The target is a DUF4286 domain-containing protein from Actinomycetes, possibly one domain of it: MTRKALLLVHSNAVDGQDDDFNSWYDQVHIPQLLERVPGVVRASRYEASPDRRPLPERYLAVYEIEADDPAAVVKAINKAAAGGELDMSPAMDVSRPPVMALYEPLGGR

The starting binder is a nanobody (VHH): QVQLVESGGALVQPGGSLRLSCAASGFTIKGYFARWYRQAPGKEREWVAGMVASNGFTSYEDSVKGRFTISRDDARNTVYLQMNSLKPEDTAVYYCNVEGPGNYWGQGTQVTVSS

Here is the predicted structure of the unmutated complex.
Amino acid sequence: MTRKALLLVHSNAVDGQDDDFNSWYDQVHIPQLLERVPGVVRASRYEASPDRRPLPERYLAVYEIEADDPAAVVKAINKAAAGGELDMSPAMDVSRPPVMALYEPLGGR
Amino acid sequence: QVQLVESGGALVQPGGSLRLSCAASGFTIKGYFARWYRQAPGKEREWVAGMVASNGFTSYEDSVKGRFTISRDDARNTVYLQMNSLKPEDTAVYYCNVEGPGNYWGQGTQVTVSS
């Protein structure tokens, strides 16, 4: 039974490398995820508003997931990264590591 | 200036254990992607194990799962591969790969499993 979920990935760029980070994310990272990880069906990206920054992460990627087991899709993303199947960027700040959170629908809104 | 150096490869009997080390210099490995590959004579290099250091996720090629463990010691700037229940099929040169500020490779360490 196919289920819907959102995977939210909060992250930061290395100081001064935001342009490289965003270019890599939009032109390389998201396309690879959409192509290579079944169940990742759409992606959109957001920047924290400068007036409202309660979290330390400046950037947010929102992945729409459609799969029988959305948690397995998250595992597949990690497996692809661990296996060298995703081209990573030195502009991603790993000293402030990405935070991943999986959400499921409350009622179909 | 950037260097990955593998060590710990040896000749060992089937069923034995080895721990490979991959010491990094010229950059800090914390938070990056660490992987082990191996190449047997006449074969293509194959992925063996990997780690997403930012969240601790580890993954293994099916034939080594349950026998091999990838780990990292940030204080020593070193990646490890613990290999247990070794089989002759594990005979290969083992390579460390770290992907972070660049994509770096070591020169390899020979593991031979033979009676």
């Amino acid at each position: 039974m196919t289920r819907k979920a959102l995977l939210l990935v909060h992250s930061n760029a290395v100081d001064g490398q935001d342009d490289d980070f965003n270019s890599w994310y939009d032109q390389v990272h998201i396309p690879q995820l959409l192509e290579r990880v079944p169940g990742v069906v759409r992606a959109s990206r957001y920047e924290a508003s400068p007036d409202r920054r309660p979290l330390p992460e400046r950037y947010l990627a929102v992945y729409e997931i459609e799969a029988d087991d959305p948690a397995a899709v998250v595992k597949a993303i990690n497996k692809a990264a661990a296996g060298g199947e995703l081209d990573m960027s030195p502009a991603m700040d790993v000293s402030r590591p990405p935070v991943m959170a999986l959400y499921e629908p409350l009622g179909g809104r | 200036q950037v260097q990955l150096v593998e060590s710990g490869g040896a000749l060992v009997q089937p069923g034995g254990s080895l721990r490979l080390s991959c010491a990094a210099s010229g950059f800090t490995i914390k938070g990056y992607f660490a992987r082990w590959y191996r190449q047997a004579p006449g074969k293509e290099r194959e992925w063996v194990a990997g780690m997403v250091a930012s969240n601790g996720f580890t993954s293994y090629e099916d034939s080594v799962k349950g026998r091999f463990t990838i780990s990292r010691d940030d204080a020593r700037n070193t990646v490890y591969l613990q290999m247990n229940s070794l089989k002759p099929e594990d005979t290969a040169v083992y390579y460390c790969n770290v992907e972070g500020p660049g994509n770096y490779w070591g020169q390899g360490t020979q593991v031979t499993v033979s009676s």

Numbering is sequential along each chain and follows no antibody scheme. All structures and binding effects here come from computation, not experiment.

The site is a target helix bearing K75, N78, K79, A81, A82 and G83, plus the loop that follows it. At the start, binder R35 (CDR1) hydrogen-bonds to the backbone of target A81 and A82, and binder W47 (framework) to that of A82. In CDR2, V52 and F57 lie against the helix, while N55 hydrogen-bonds to target N78. Binder Y32 and F33 (CDR1) and E99 (CDR3) meet the loop.

## Variant 1: P101->G

With P101->G in CDR3, predicted affinity increases. The proline only grazes target P90, and the glycine grazes both P90 and V94. Elsewhere, binder S54 gains contact with target P97, while binder F33 loses target M92 and binder V52 loses target A81. Glycine frees a backbone that proline constrains, so the benefit may come from letting CDR3 settle differently. This becomes the working design.

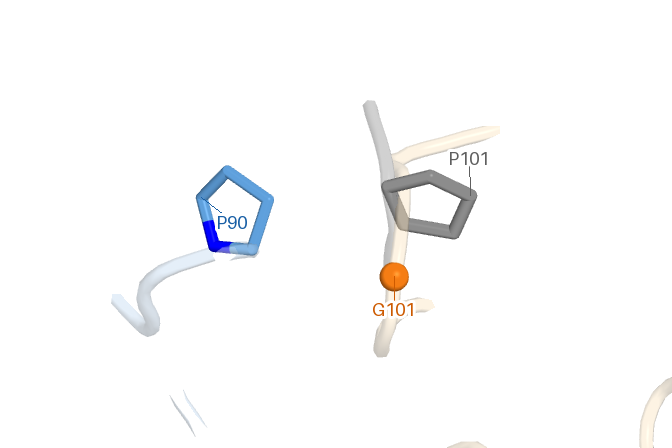
P101->G beside target P90, with the old side chain in gray, the new residue in orange and the target in blue. These views use one predicted model apiece and draw its polar contacts as dashes; some don't hold up in repeat predictions, and the text doesn't count them.

## Variant 2: F57->Y

The CDR2 mutation F57->Y lowers predicted affinity. Either ring rests against target K75, N78 and K79, so the contacts do not explain the loss. Possibly the added hydroxyl sheds water without finding a partner. F57 stays.

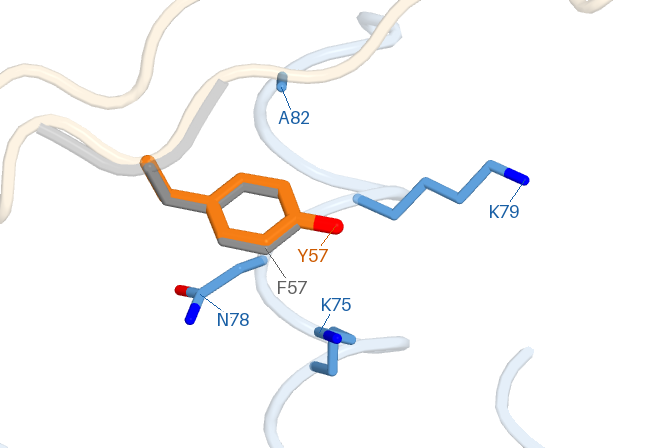
F57->Y with target K75, N78, K79 and A82.

## Variant 3: R35->I

After R35->I in CDR1, the modelled interface deteriorates sharply. The arginine hydrogen-bonds to the backbone of target A81 and A82 and leans on A82 and G84. Helix ends expose carbonyls that suit arginine's donor groups, which isoleucine's side chain lacks. The variant cannot be placed reliably, so its contacts are unknown, and R35 is retained.

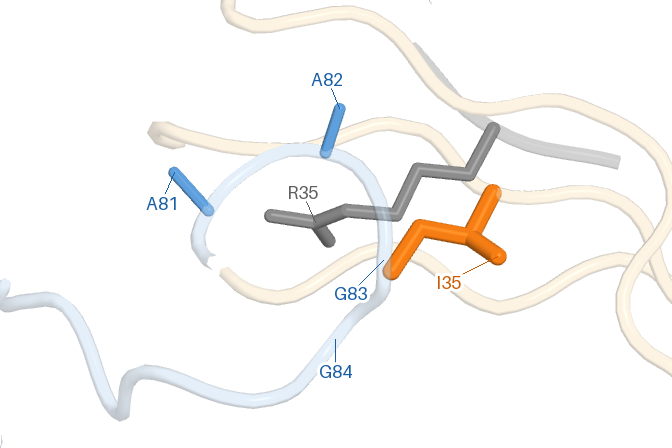
R35->I with target A81, A82, G83 and G84.

## Variant 4: E99->D/G102->R

Making E99->D/G102->R together in CDR3 improves the modelled interface. The shorter acid at position 99 still sits against target M88. Position 102, previously without a consistent partner, now brushes target P90, plausibly because arginine has the reach. Neither mutation is tested alone, so the credit cannot be divided. Both join the working design.

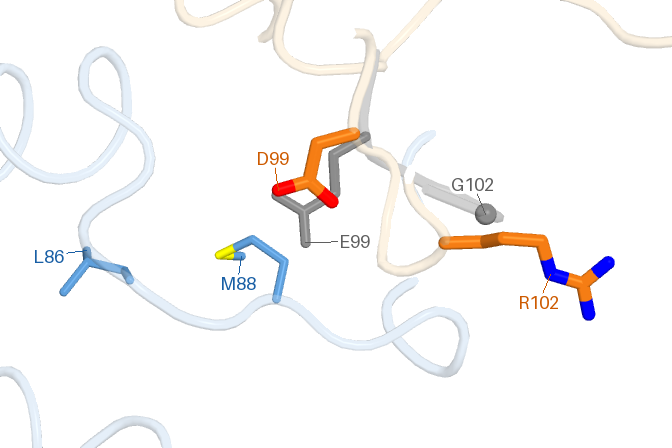
E99->D/G102->R with target L86 and M88.

## Variant 5: R35->I

Applied to the updated working design, R35->I gives much lower predicted affinity. This time the contacts can be read: isoleucine merely skims target A81 through G84, and the arginine's backbone hydrogen bonds are gone. Binder F57 picks up target A82, which does not compensate. This suggests that the helix end needs a long hydrogen-bond donor, and R35 stays.

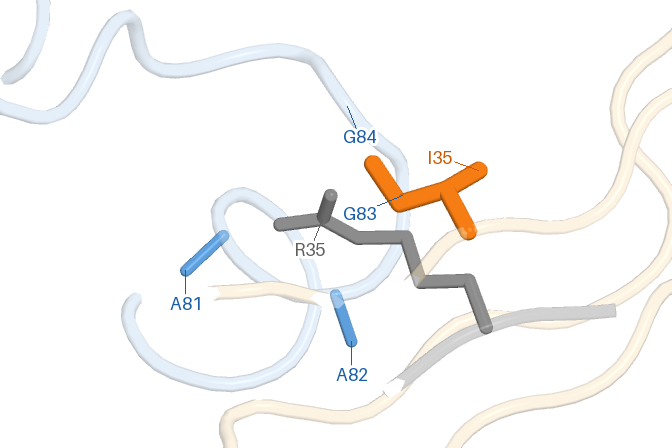
R35->I beside the target stretch from A81 to G84.

## Variant 6: F33->W

F33->W in CDR1 causes a large decrease in predicted affinity. Both side chains contact target A81 and M88, leaving no obvious cause. The larger indole may fit poorly between helix and loop. The mutation is dropped.

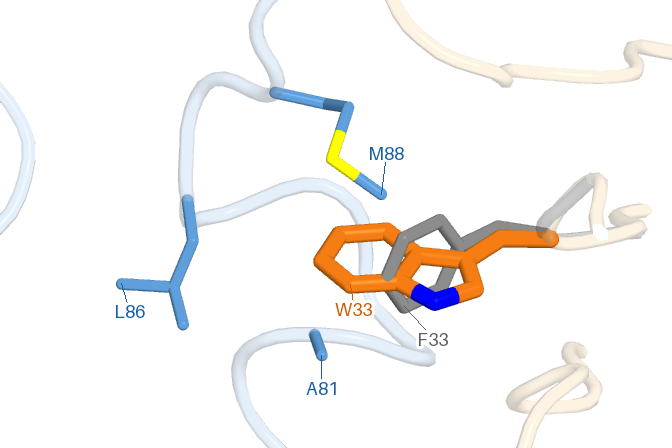
F33->W with target A81, L86 and M88.

## Variant 7: F57->T

With F57->T, the modelled interface deteriorates greatly. Phenylalanine spans target K75, N78 and K79, whereas threonine hardly reaches N78. Binder S59 gains contact with target K79, but binder N55 loses its hydrogen bond to target N78. Lysines have long hydrocarbon stems that a flat ring can cover, and threonine is probably too small for that job. The working design keeps F57.

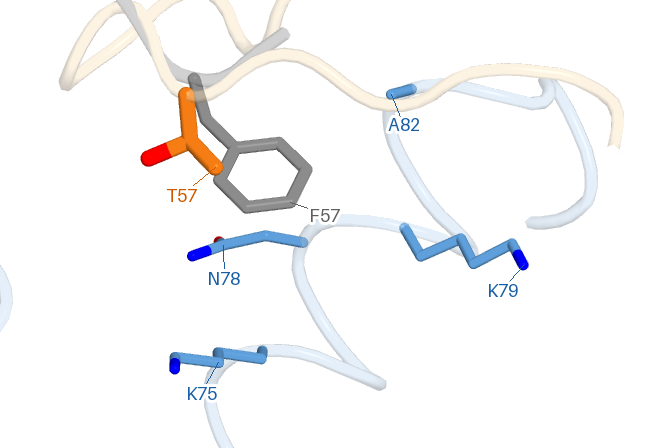
F57->T with target K75, N78, K79 and A82.

## Variant 8: S59->I

For S59->I in CDR2, predicted affinity is lower. Serine lightly touches target K79 and A82, and isoleucine presses more firmly on K79. However, binder F57 loses that lysine, binder W47 loses its packing against target A82, and binder N55 loses its bond to target N78. The new contact seems to come at its neighbours' expense, and S59 remains.

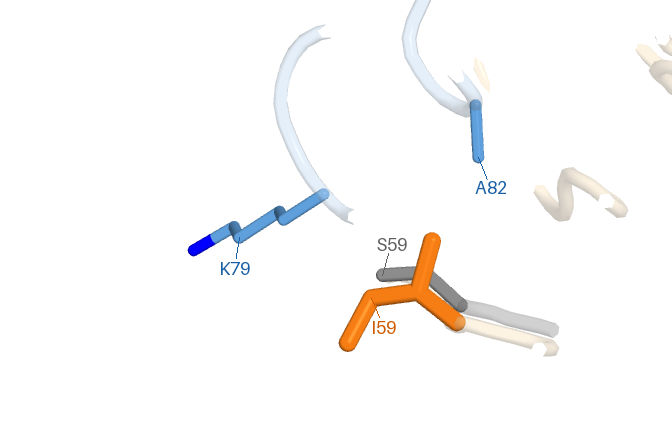
S59->I with target K79 and A82.

## Variant 9: D99->S/G101->Y

The CDR3 pair D99->S/G101->Y decreases predicted affinity steeply. In the working design, D99 rests on target M88, and G101 skims target M88, S89 and P90. The variant yields no dependable binding geometry to compare. Losing the acid, adding a bulky ring or both could be responsible, and neither mutation is kept.

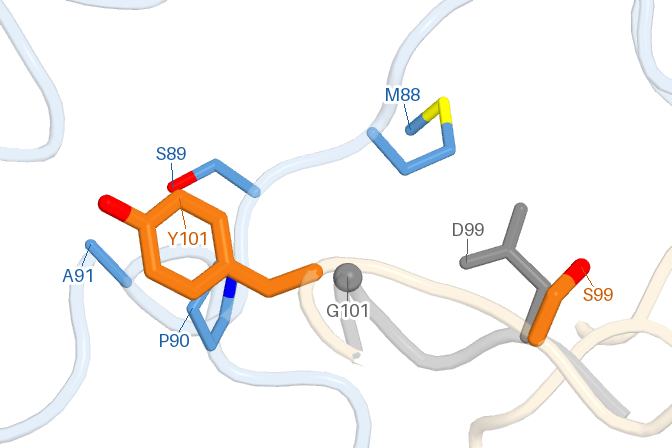
D99->S/G101->Y laid onto the earlier design's pose, with target M88, S89, P90 and A91.

## Variant 10: F57->Q

F57->Q leaves predicted affinity far lower. The ring that covers target K75, N78 and K79 gives way to a flexible polar amide, and the resulting complex is too uncertain to interpret. Alongside tyrosine and threonine, this points to a preference for a nonpolar ring. F57 is retained.

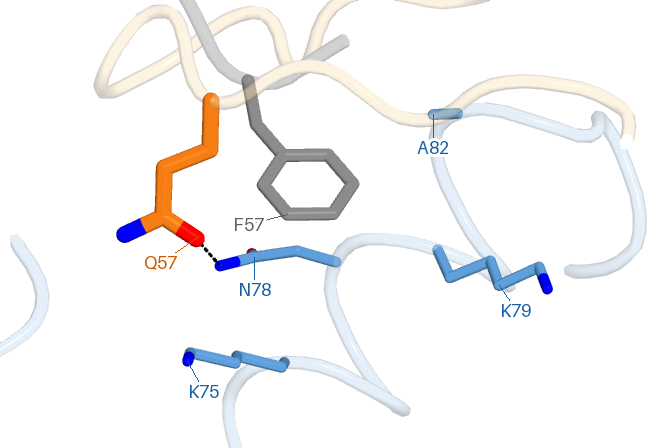
F57->Q with target K75, N78, K79 and A82.

## Variant 11: F33->W/G100->M

Under F33->W/G100->M, in CDR1 and CDR3, the modelled interface deteriorates severely. Tryptophan adds target L86 and D87 to the existing A81 and M88 contacts. Methionine, like the glycine, only grazes target S89 and P90, and now M88 too. Binder D99 gains a hydrogen bond to the target M88 backbone but also comes against target D87, where the negative charges may repel. Since F33->W fares poorly alone, the methionine's role is unclear. Both are discarded.

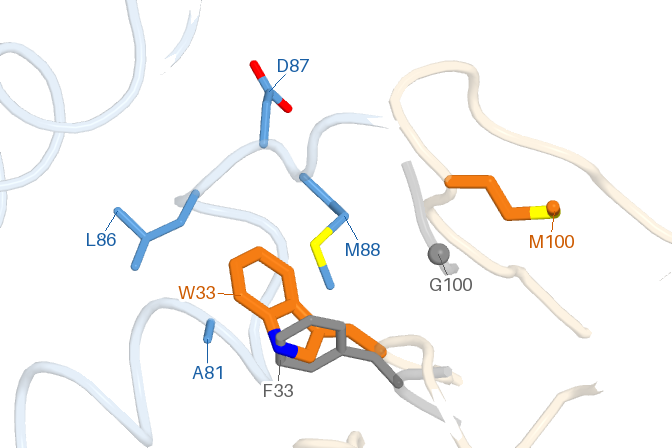
F33->W/G100->M with target A81, L86, D87 and M88.

## Variant 12: G101->R

With G101->R, predicted affinity decreases greatly. Glycine lies lightly along target M88, S89 and P90, while arginine keeps only a glancing contact with P90, which binder Y32 now also meets. The long side chain finds no firm partner and may disturb a loop shape that glycine permits. G101 stays.

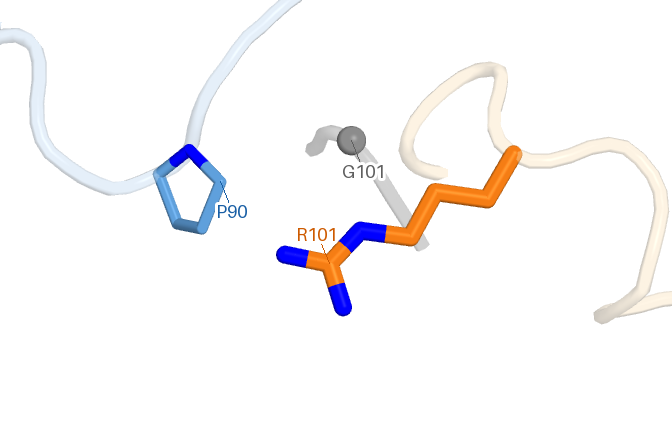
G101->R near target P90, with the old binder laid onto the new pose.

## Variant 13: F33->D

F33->D in CDR1 gives higher predicted affinity. Phenylalanine sits against target A81 and M88, whereas aspartate just brushes A81, so the contacts alone do not explain the gain. Given the tryptophan result, one inference is that this position prefers less bulk, though polarity or charge could also matter. D33 enters the working design.

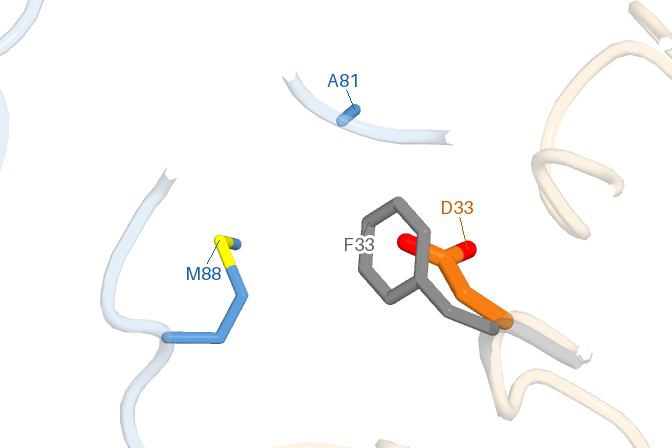
F33->D with target A81 and M88.

## Variant 14: S54->L/F57->Y

Combining S54->L/F57->Y in CDR2 makes predicted affinity much lower. Leucine keeps serine's contact with target P98 and adds M100. Tyrosine adds target A82 to the ring's existing partners, and binder V52 gains target N78. These extra contacts do not account for the loss. F57->Y is unfavorable alone in an earlier design, but the leucine's share is not isolated. Neither is carried forward.

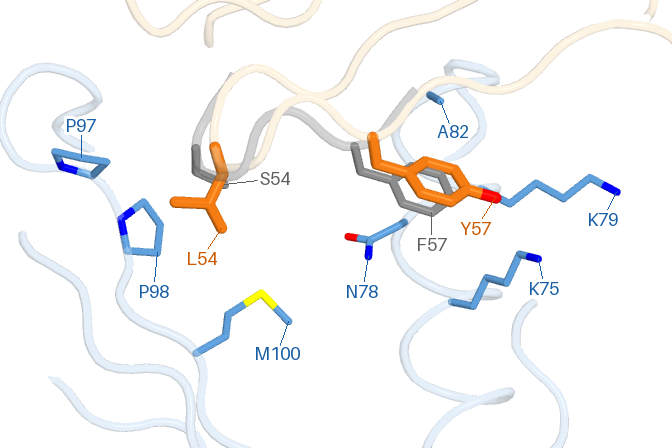
S54->L/F57->Y with target K75, N78, K79, A82, P97, P98 and M100.

## Variant 15: R35->V/S54->V

With R35->V/S54->V, the modelled interface deteriorates sharply, and the nanobody docks differently. Binder V35 contacts target G83, without arginine's bonds to the A81 and A82 backbone. Binder position 54 moves from target P98 to M88, S89 and P90. Loss of the arginine anchor would fit the R35->I results, although S54->V may contribute. The working design is unchanged.

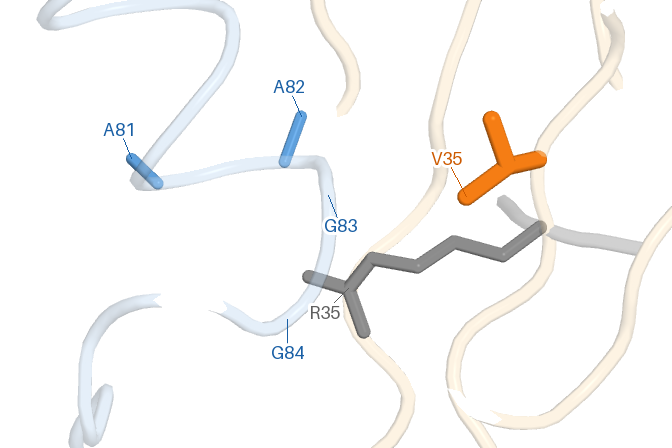
R35->V with target A81, A82, G83 and G84.

## Variant 16: N55->F

N55->F in CDR2 brings a large decrease in predicted affinity. Asparagine hydrogen-bonds to target N78, while phenylalanine cannot and lies against target M100 instead. That hydrophobic contact appears to be a poor substitute for a polar link to the helix, so N55 is kept.

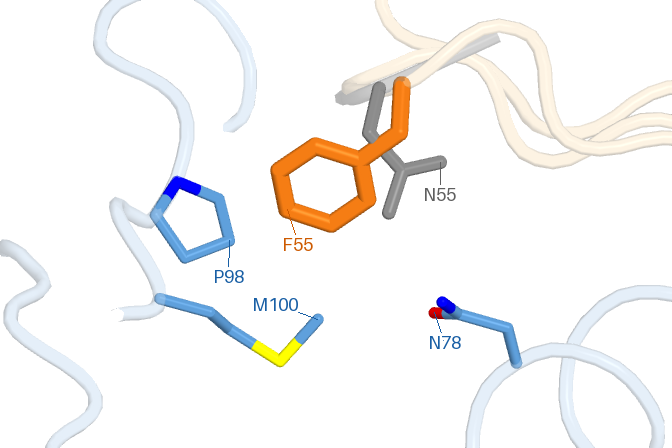
N55->F with target N78, P98 and M100.

## The resulting design

The best design carries F33->D/E99->D/P101->G/G102->R. Its predicted affinity is much higher than that of the starting nanobody, and its interface is modelled with confidence.

Its sequence is: QVQLVESGGALVQPGGSLRLSCAASGFTIKGYDARWYRQAPGKEREWVAGMVASNGFTSYEDSVKGRFTISRDDARNTVYLQMNSLKPEDTAVYYCNVDGGRNYWGQGTQVTVSS

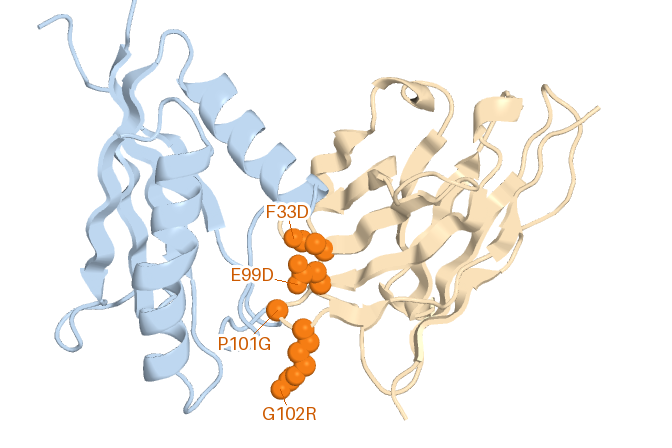
The whole final complex, with the target in pale blue, the binder in pale orange and the side chains that differ from the start as orange spheres.

The predictions favor a binder that preserves its grip on the target helix. Binder R35 and W47 supply hydrogen-bond donors to the backbone around target A81 and A82, with the compact, nonpolar V52 alongside. Binder N55 offers an amide to target N78, and F57 lays a plain aromatic ring across target K75, N78 and K79.

Around that core, the predictions mostly favor small binder residues: aspartate at 33, glycine at 101, serine at 59, and serine at 54 against target P98, though 54 is changed only in pairs. Binder D99 and R102 are favored together, with the arginine ending up against target P90.

They disfavor trading the hydrogen bonds at binder 35 or 55 for hydrophobic contacts, making 57 smaller or more polar, and adding bulk at 33, 59 or 101. Bringing a binder acid close to target D87 may also be costly. On this target, additional contacts alone are a poor guide to predicted affinity.